The target is a bacterial HicB family protein, or possibly one domain of it. Its site spans strands, loops and a helical face, and mixes many acidic side chains with hydrophobic patches.

Target sequence: MLEYKGYVGTVEPDEGAFIGRVVGLRDVITFEGETYREVEQAFRDSIDDYLAFCAERGEQPDRTFKGRIPLRLTPEVHRRAAARAEAEGLSLNQWIAKRIEAAVARP

Starting nanobody, numbered sequentially along the chain: EVQLVESGGGVVQPGGSLRLSCVASRIISYFSSMAWYRQTPGNQRDWLATIQTVVAANYADSVKGRFTVSRDNAKNTVYLQMNSLRPEDTALYYCRDGATRYWGQGTLVTVSS

A model of the two together, with the target as the first chain:
């Protein structure tokens, strides 16, 4: 998983090379390279090119993630999360966000 | 469905130049990468070059400095300028849309004296 200037990219092997895509955008941004290091650089270059293109035309670049998601839980998980949040002095939303933050920080 | 049509292939002497074109049947995303590959019989396709929106391009080591990829989004066309051609560049050349991963039908380049 690649990250650059607030954009996230995924990479997979394809046809003897690596192909990547920026996730979470309406605009489709893809990139390729022979090695993982080359495709990582291609990711960064693609983002810089995209941003420069948008700026030159006075257009707003598509934003990747705004921090809002719809979430559906089983009634049991919902109840248990709410109880944990209350015990910690947090809103349910704050508690969930804290748990997700901890989870994505782990390797 | 996007259709990609490559053209410009032919027979050229070593050291010569050719310019390949790839025309898309409909407007592709300006931000989708467009790539060139080549294939010799019995082998997998080899990636050669990719171009992003305007400027960002990258190349396989085997063609770096000899091949240049460019695009004209007004014509839905991507180009591959091939200079200093060698016999080992003889292959069927394909373009590919990175977003849909569709292939063109290919155009044959033969480098022979």
């Amino acid at each position: 998983m690649l990250e650059y200037k607030g954009y996230v990219g995924t990479v997979e092997p394809d046809e003897g090379a690596f192909i990547g895509r920026v996730v979470g955008l309406r605009d489709v941004i893809t990139f390729e390279g022979e090695t993982y290091r080359e495709v990582e650089q291609a990711f960064r270059d693609s983002i810089d090119d995209y941003l420069a293109f948008c700026a030159e035309r006075g257009e707003q670049p598509d934003r990747t993630f705004k921090g809002r998601i719809p979430l559906r839980l089983t009634p049991e998980v919902h109840r248990r999360a709410a109880a944990r949040a209350e015990a910690e002095g947090l809103s349910l939303n704050q508690w969930i966000a804290k748990r997700i933050e901890a989870a994505v920080a782990r390797p | 469905e996007v259709q990609l049509v490559e053209s410009g292939g032919g027979v050229v002497q070593p050291g010569g130049s050719l310019r390949l074109s790839c025309v898309a049947s409909r407007i592709i995303s300006y931000f989708s990468s467009m790539a060139w590959y080549r294939q010799t019989p019995g082998n997998q396709r080899d990636w050669l070059a990719t171009i992003q929106t305007v400027v960002a391009a990258n190349y396989a080591d085997s063609v770096k400095g000899r091949f240049t990829v460019s695009r004209d989004n007004a014509k839905n066309t991507v180009y591959l300028q091939m200079n200093s051609l060698r016999p080992e560049d003889t292959a069927l050349y394909y373009c590919r849309d990175g977003a849909t991963r569709y292939w063109g039908q290919g155009t044959l380049v033969t480098v022979s004296s």

All structures and outcomes here are computed, and only experiments could confirm them. Each trial changes the best design so far and is compared with it.

Q: What happens when the binder's CDR3 residue Arg101 changes to Tyr?

A: A loss is predicted. Arg101 forms a salt bridge with target Glu12 and rests against target Ile19. The variant has no reliable pose, but neutral tyrosine cannot supply that charge pairing, which may explain the loss.

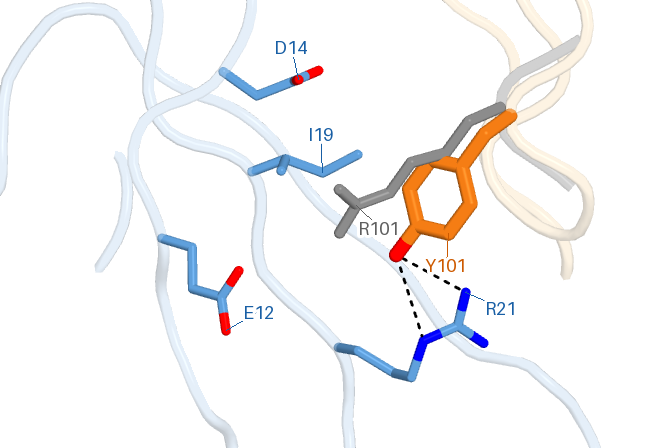
Arg101 to Tyr near target Glu12 and Ile19, with the old side chain gray, the new one orange and target residues blue. Here and below, any dashes link polar atoms that lie close in one sampled model; the text counts only contacts that most of the models share.

Q: How does the binder fare with Ser33 to Glu in CDR1 and Thr50 to Asp in CDR2?

A: The pair is predicted to be very damaging. Both original residues hydrogen-bond to target Glu32, and Ser33 also to target Thr30. No dependable pose emerges; acids placed beside a glutamate probably repel it.

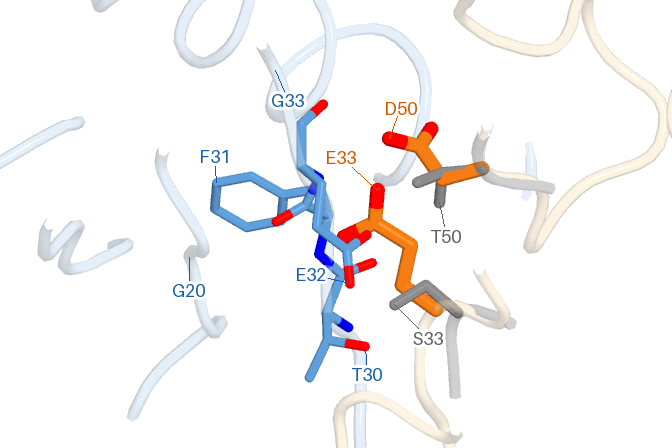
Ser33 to Glu and Thr50 to Asp, laid onto the earlier pose, near target Thr30 and Glu32.

Q: What about binder Phe31 to Tyr with Ser33 to His, both in CDR1?

A: This is a poorer predicted binder. Tyr31 keeps phenylalanine's packing, while His33 keeps serine's hydrogen bonds and reaches target Ile19 and Phe31. Binder Trp47 and Ala56 lose some packing, so histidine's bulk may shift the fit, but neither change is tested alone.

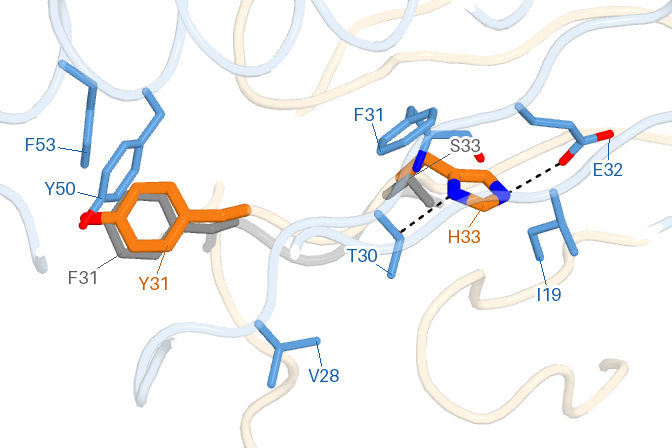
Phe31 to Tyr and Ser33 to His among target Ile19, Thr30, Glu32 and Phe53.

Q: What does binder Thr50 to Tyr do?

A: It is predicted to be advantageous and is carried forward. Threonine's hydrogen bond to target Glu32 disappears, but the ring lies against both Glu32 and target Phe31. Covering more of this strand plausibly outweighs the lost bond.

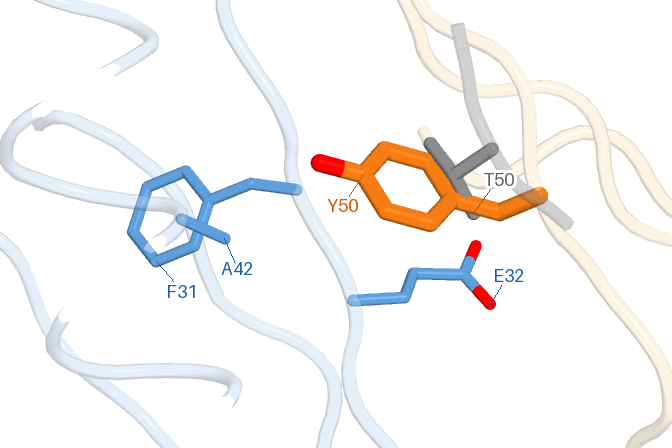
Thr50 to Tyr beside target Phe31, Glu32 and Ala42.

Q: Next, how about binder Ser29 to Trp in CDR1 with Gln52 to Tyr in CDR2?

A: The variant scores far below the best design so far. Ser29 only grazes target Val28, whereas Gln52 hydrogen-bonds to target Ser46 and the backbone of target Thr30. The new pose is uncertain, though a rigid ring may be unable to bridge strand and helix as glutamine does.

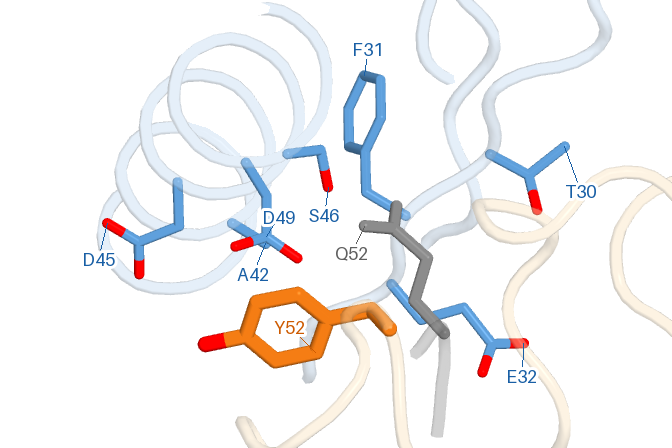
Gln52 to Tyr near target Thr30, Ser46 and Asp49.

Q: What follows from binder Arg96 to His in CDR3?

A: The change is predicted to be damaging. Arginine's salt bridge with target Asp14 gives way to glancing contact. Histidine, shorter and mostly neutral, seems a poor partner for this acidic loop.

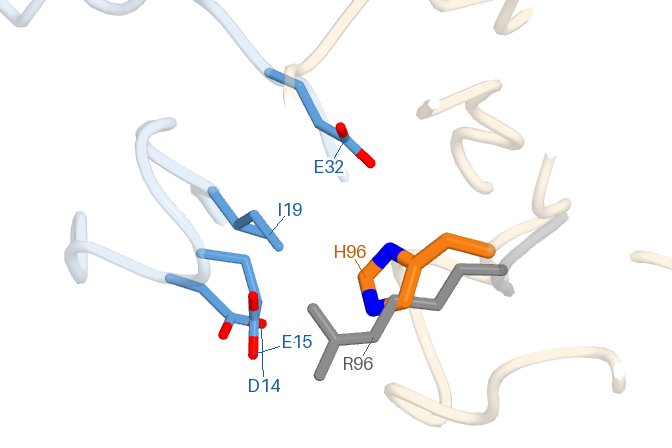
Arg96 to His near target Asp14, Ile19 and Glu32.

Q: And binder Phe31 to His together with Arg96 to Gly?

A: A large loss is predicted, with no trustworthy pose. Phe31 had nestled among target Ile29, Asp49, Tyr50 and Phe53. Glycine cannot pair with target Asp14, echoing the previous trial, but His31's share of the loss is unknown.

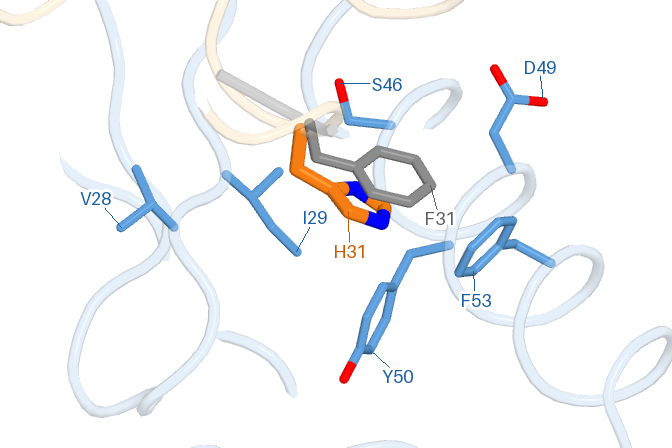
Phe31 to His, laid onto the earlier pose, near target Ile29, Tyr50 and Phe53.

Q: How does binder Tyr50 to Phe compare?

A: It is predicted to be tolerated, scoring about level, so Tyr50 stays. Phenylalanine still lies against target Phe31 and Glu32 and adds target Ala42. The hydroxyl appears dispensable in this setting.

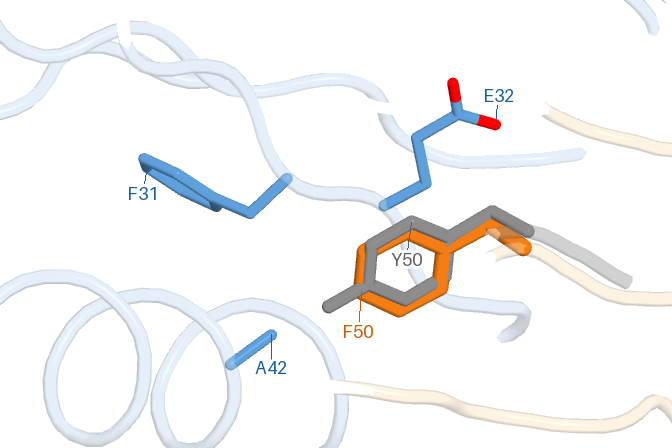
Tyr50 to Phe beside target Phe31, Glu32 and Ala42.

Q: What if binder Phe31 changes to Gly and CDR3's Ala99 to Gly?

A: The prediction hardly moves, and the pair is not kept. Position 31 loses its ring packing, yet both positions retain their backbone hydrogen bonds, to target Thr30 and Arg21 respectively. New backbone bonds from binder Ser32 to target Val28 and binder Thr53 to target Asp49 may compensate.

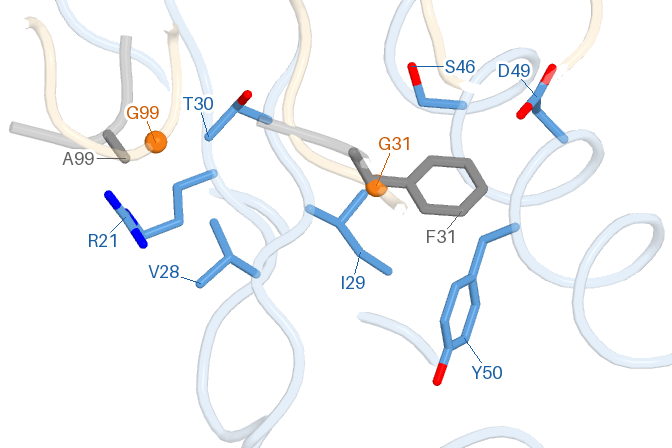
Phe31 to Gly and Ala99 to Gly near target Arg21, Ile29, Thr30 and Tyr50.

Q: What is the effect of binder Val54 to Ala in CDR2?

A: It is predicted to be neutral, and Val54 remains. Neither residue holds a steady target contact in this pose, so trimming probably removes little.

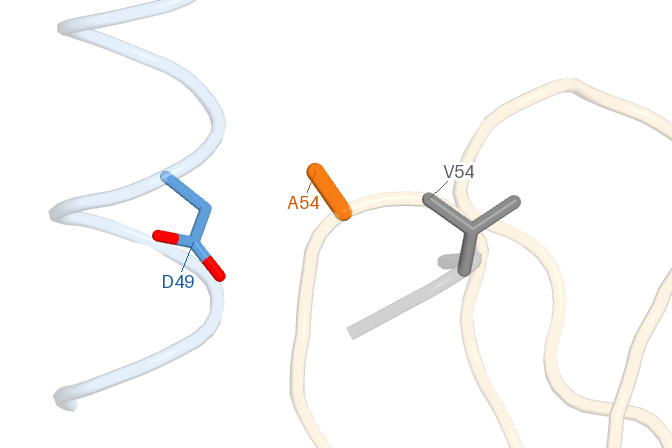
Val54 to Ala near target Asp49, with the old binder laid onto the new pose.

Q: What comes of binder Tyr30 to Arg with Ser32 to Tyr, both in CDR1?

A: A large gain is predicted, and both are carried forward. Arg30 keeps tyrosine's packing on target Phe53 and adds salt bridges with target Asp27 and Glu59, despite the nearby like charge of target Arg57. Ser32 only brushed the target, and Tyr32 has no lasting contact. Charge pairing is the likelier explanation, although the changes are not separated.

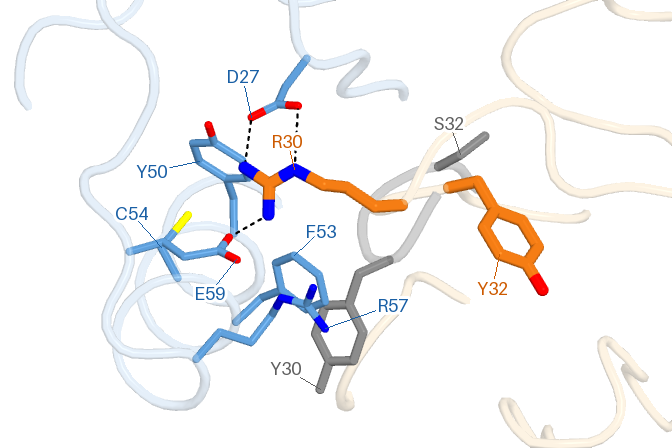
Tyr30 to Arg and Ser32 to Tyr near target Asp27, Phe53 and Glu59, with the old binder laid onto the new pose.

Q: Now what of binder Phe31 to Tyr with Tyr50 to Thr?

A: This is a better predicted binder and becomes the best design so far. Tyr31 preserves the ring packing and adds hydrogen bonds to target Asp49 and the backbone of target Ser46 and Tyr50. Position 50 gives up contacts with target Ala42 and Ser46 but regains its hydrogen bond to target Glu32. Tyr31 earlier appeared in a losing pair and Thr50 had been bettered, so their value seems to depend on their surroundings.

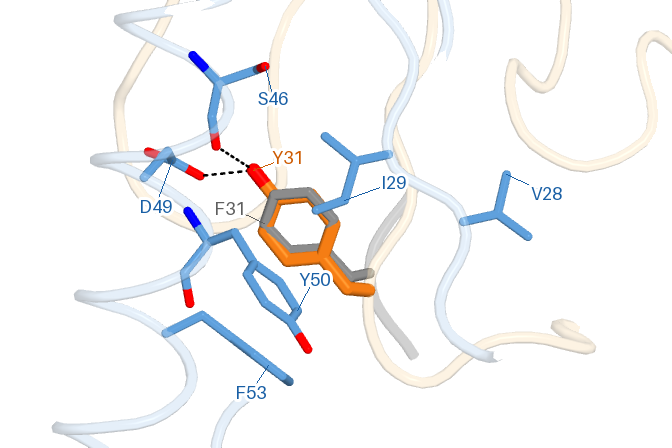
Phe31 to Tyr among target Ile29, Ser46, Asp49, Tyr50 and Phe53.

Q: How do binder Thr50 to Val and Ala99 to Pro fare?

A: They are predicted to be highly damaging. Valine still touches target Glu32 but has no hydroxyl to bond with it. Pro99 keeps alanine's contact with target Val28 and adds target Thr30 and Arg21. Meanwhile, binder Arg30 loses target Asp27 and binder Tyr31 loses hydrogen bonds, suggesting that the disturbance spreads to CDR1.

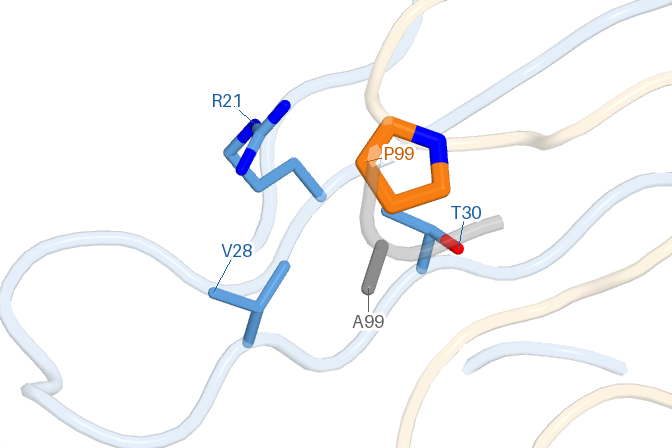
Ala99 to Pro near target Arg21, Val28 and Thr30.

Q: What happens with binder Arg30 to Asn and Tyr31 to Leu?

A: The variant is a much poorer predicted binder. Asn30 loses the salt bridges and only skims target Phe53. Leu31 still meets target Tyr50 and Phe53 but lacks tyrosine's hydrogen bonds. Losing these polar links together probably loosens CDR1's hold.

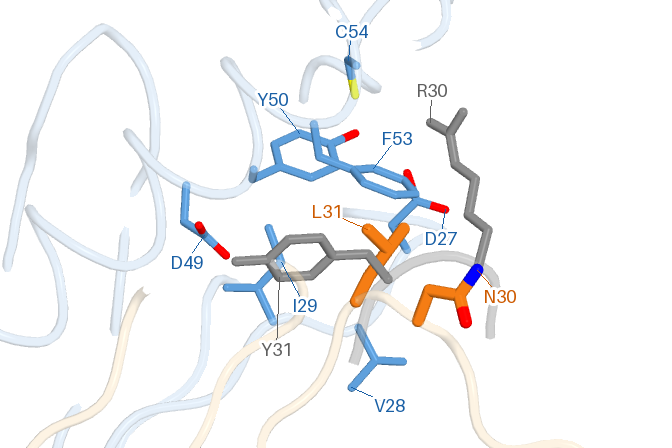
Arg30 to Asn and Tyr31 to Leu near target Asp27, Asp49, Tyr50 and Phe53.

Q: What about binder Thr53 to Ile in CDR2 with Gly98 to Leu in CDR3?

A: A steep loss is predicted. Ile53 keeps threonine's contacts with target Asp49 and Phe53. Leu98 presses against target Ile19, Thr30 and Glu32, where glycine scarcely reached Thr30. Binder Tyr31 and Thr50 lose some contact while others gain, so the contacts do not readily explain the drop.

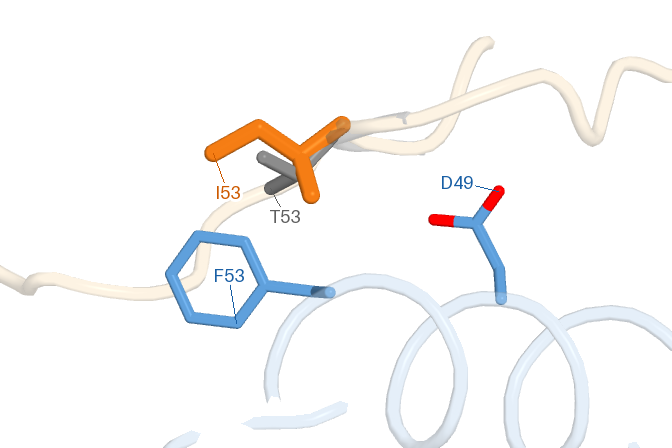
Thr53 to Ile beside target Asp49 and Phe53.

Q: How does the binder respond to Ser33 to Gly with Ala99 to Leu?

A: It scores far below the best design so far. Gly33 trades serine's side-chain hydrogen bond to target Thr30 for a backbone one, and Leu99, like alanine, touches target Val28. Binder Arg30 leaves target Phe53 and Glu59 and approaches the positive target Arg26, a shift that may explain the loss.

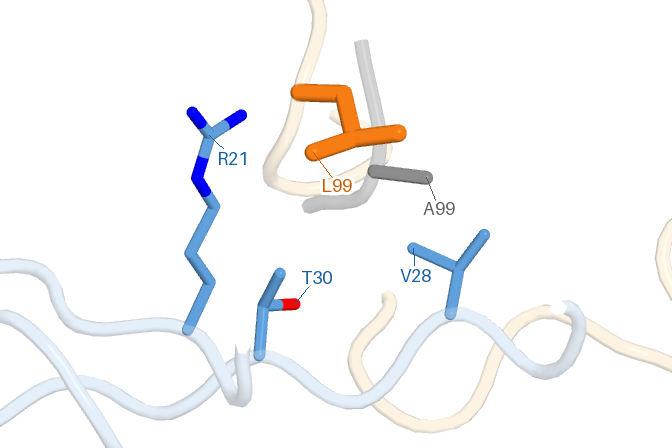
Ala99 to Leu near target Arg21, Val28 and Thr30, with the old binder laid onto the new pose.

Q: What results from binder Ala57 to Pro in CDR2 and Gly98 to Ser?

A: The pair is predicted to be severely damaging, and no reliable pose forms. Ala57 had no steady contact and Gly98 only brushed target Thr30, so lost contacts explain little. Adding proline or replacing glycine may disturb loop shape.

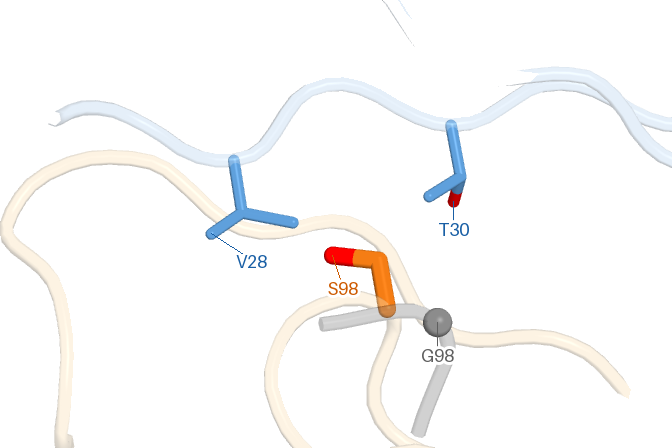
Gly98 to Ser near target Val28 and Thr30.

The best design overall carries Tyr30 to Arg, Phe31 to Tyr and Ser32 to Tyr, with Thr50 restored. It scores far above the start, and its interface is modelled with confidence.

Final sequence: EVQLVESGGGVVQPGGSLRLSCVASRIISRYYSMAWYRQTPGNQRDWLATIQTVVAANYADSVKGRFTVSRDNAKNTVYLQMNSLRPEDTALYYCRDGATRYWGQGTLVTVSS

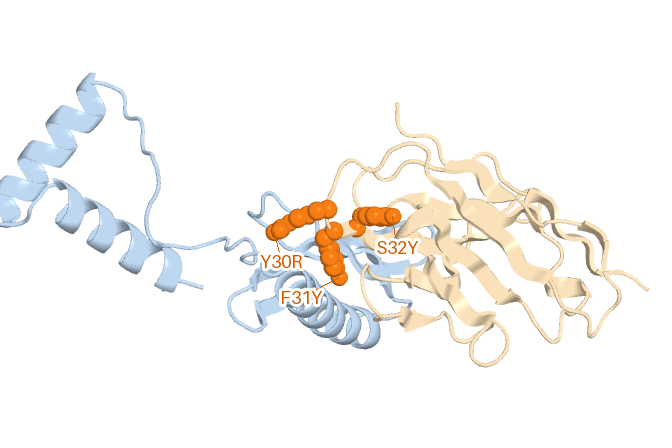
The final complex, with the target pale blue, the binder pale orange and side chains that differ from the start as orange spheres.

For this target, the predictions favor positive charges facing the site's acids: binder Arg30 at target Asp27 and Glu59, binder Arg96 at target Asp14, and binder Arg101 at target Glu12. Alongside Arg30, they favor Tyr31, whose ring packs on target Ile29, Tyr50 and Phe53 while it hydrogen-bonds to the helix.

Along the strand, they favor small hydroxyl side chains, with binder Ser33 meeting target Thr30 and binder Thr50 meeting target Glu32, although an aromatic ring at 50 also scores well alongside binder Phe31. Binder Gln52 links strand to helix, and the backbone of binder residues 53 to 56 holds target Asp49.

The predictions disfavor replacing those arginines. On the less certain evidence of paired changes, they also disfavor acids facing target Glu32, prolines at binder positions 57 and 99, and added bulk at binder positions 33, 52, 98 and 99.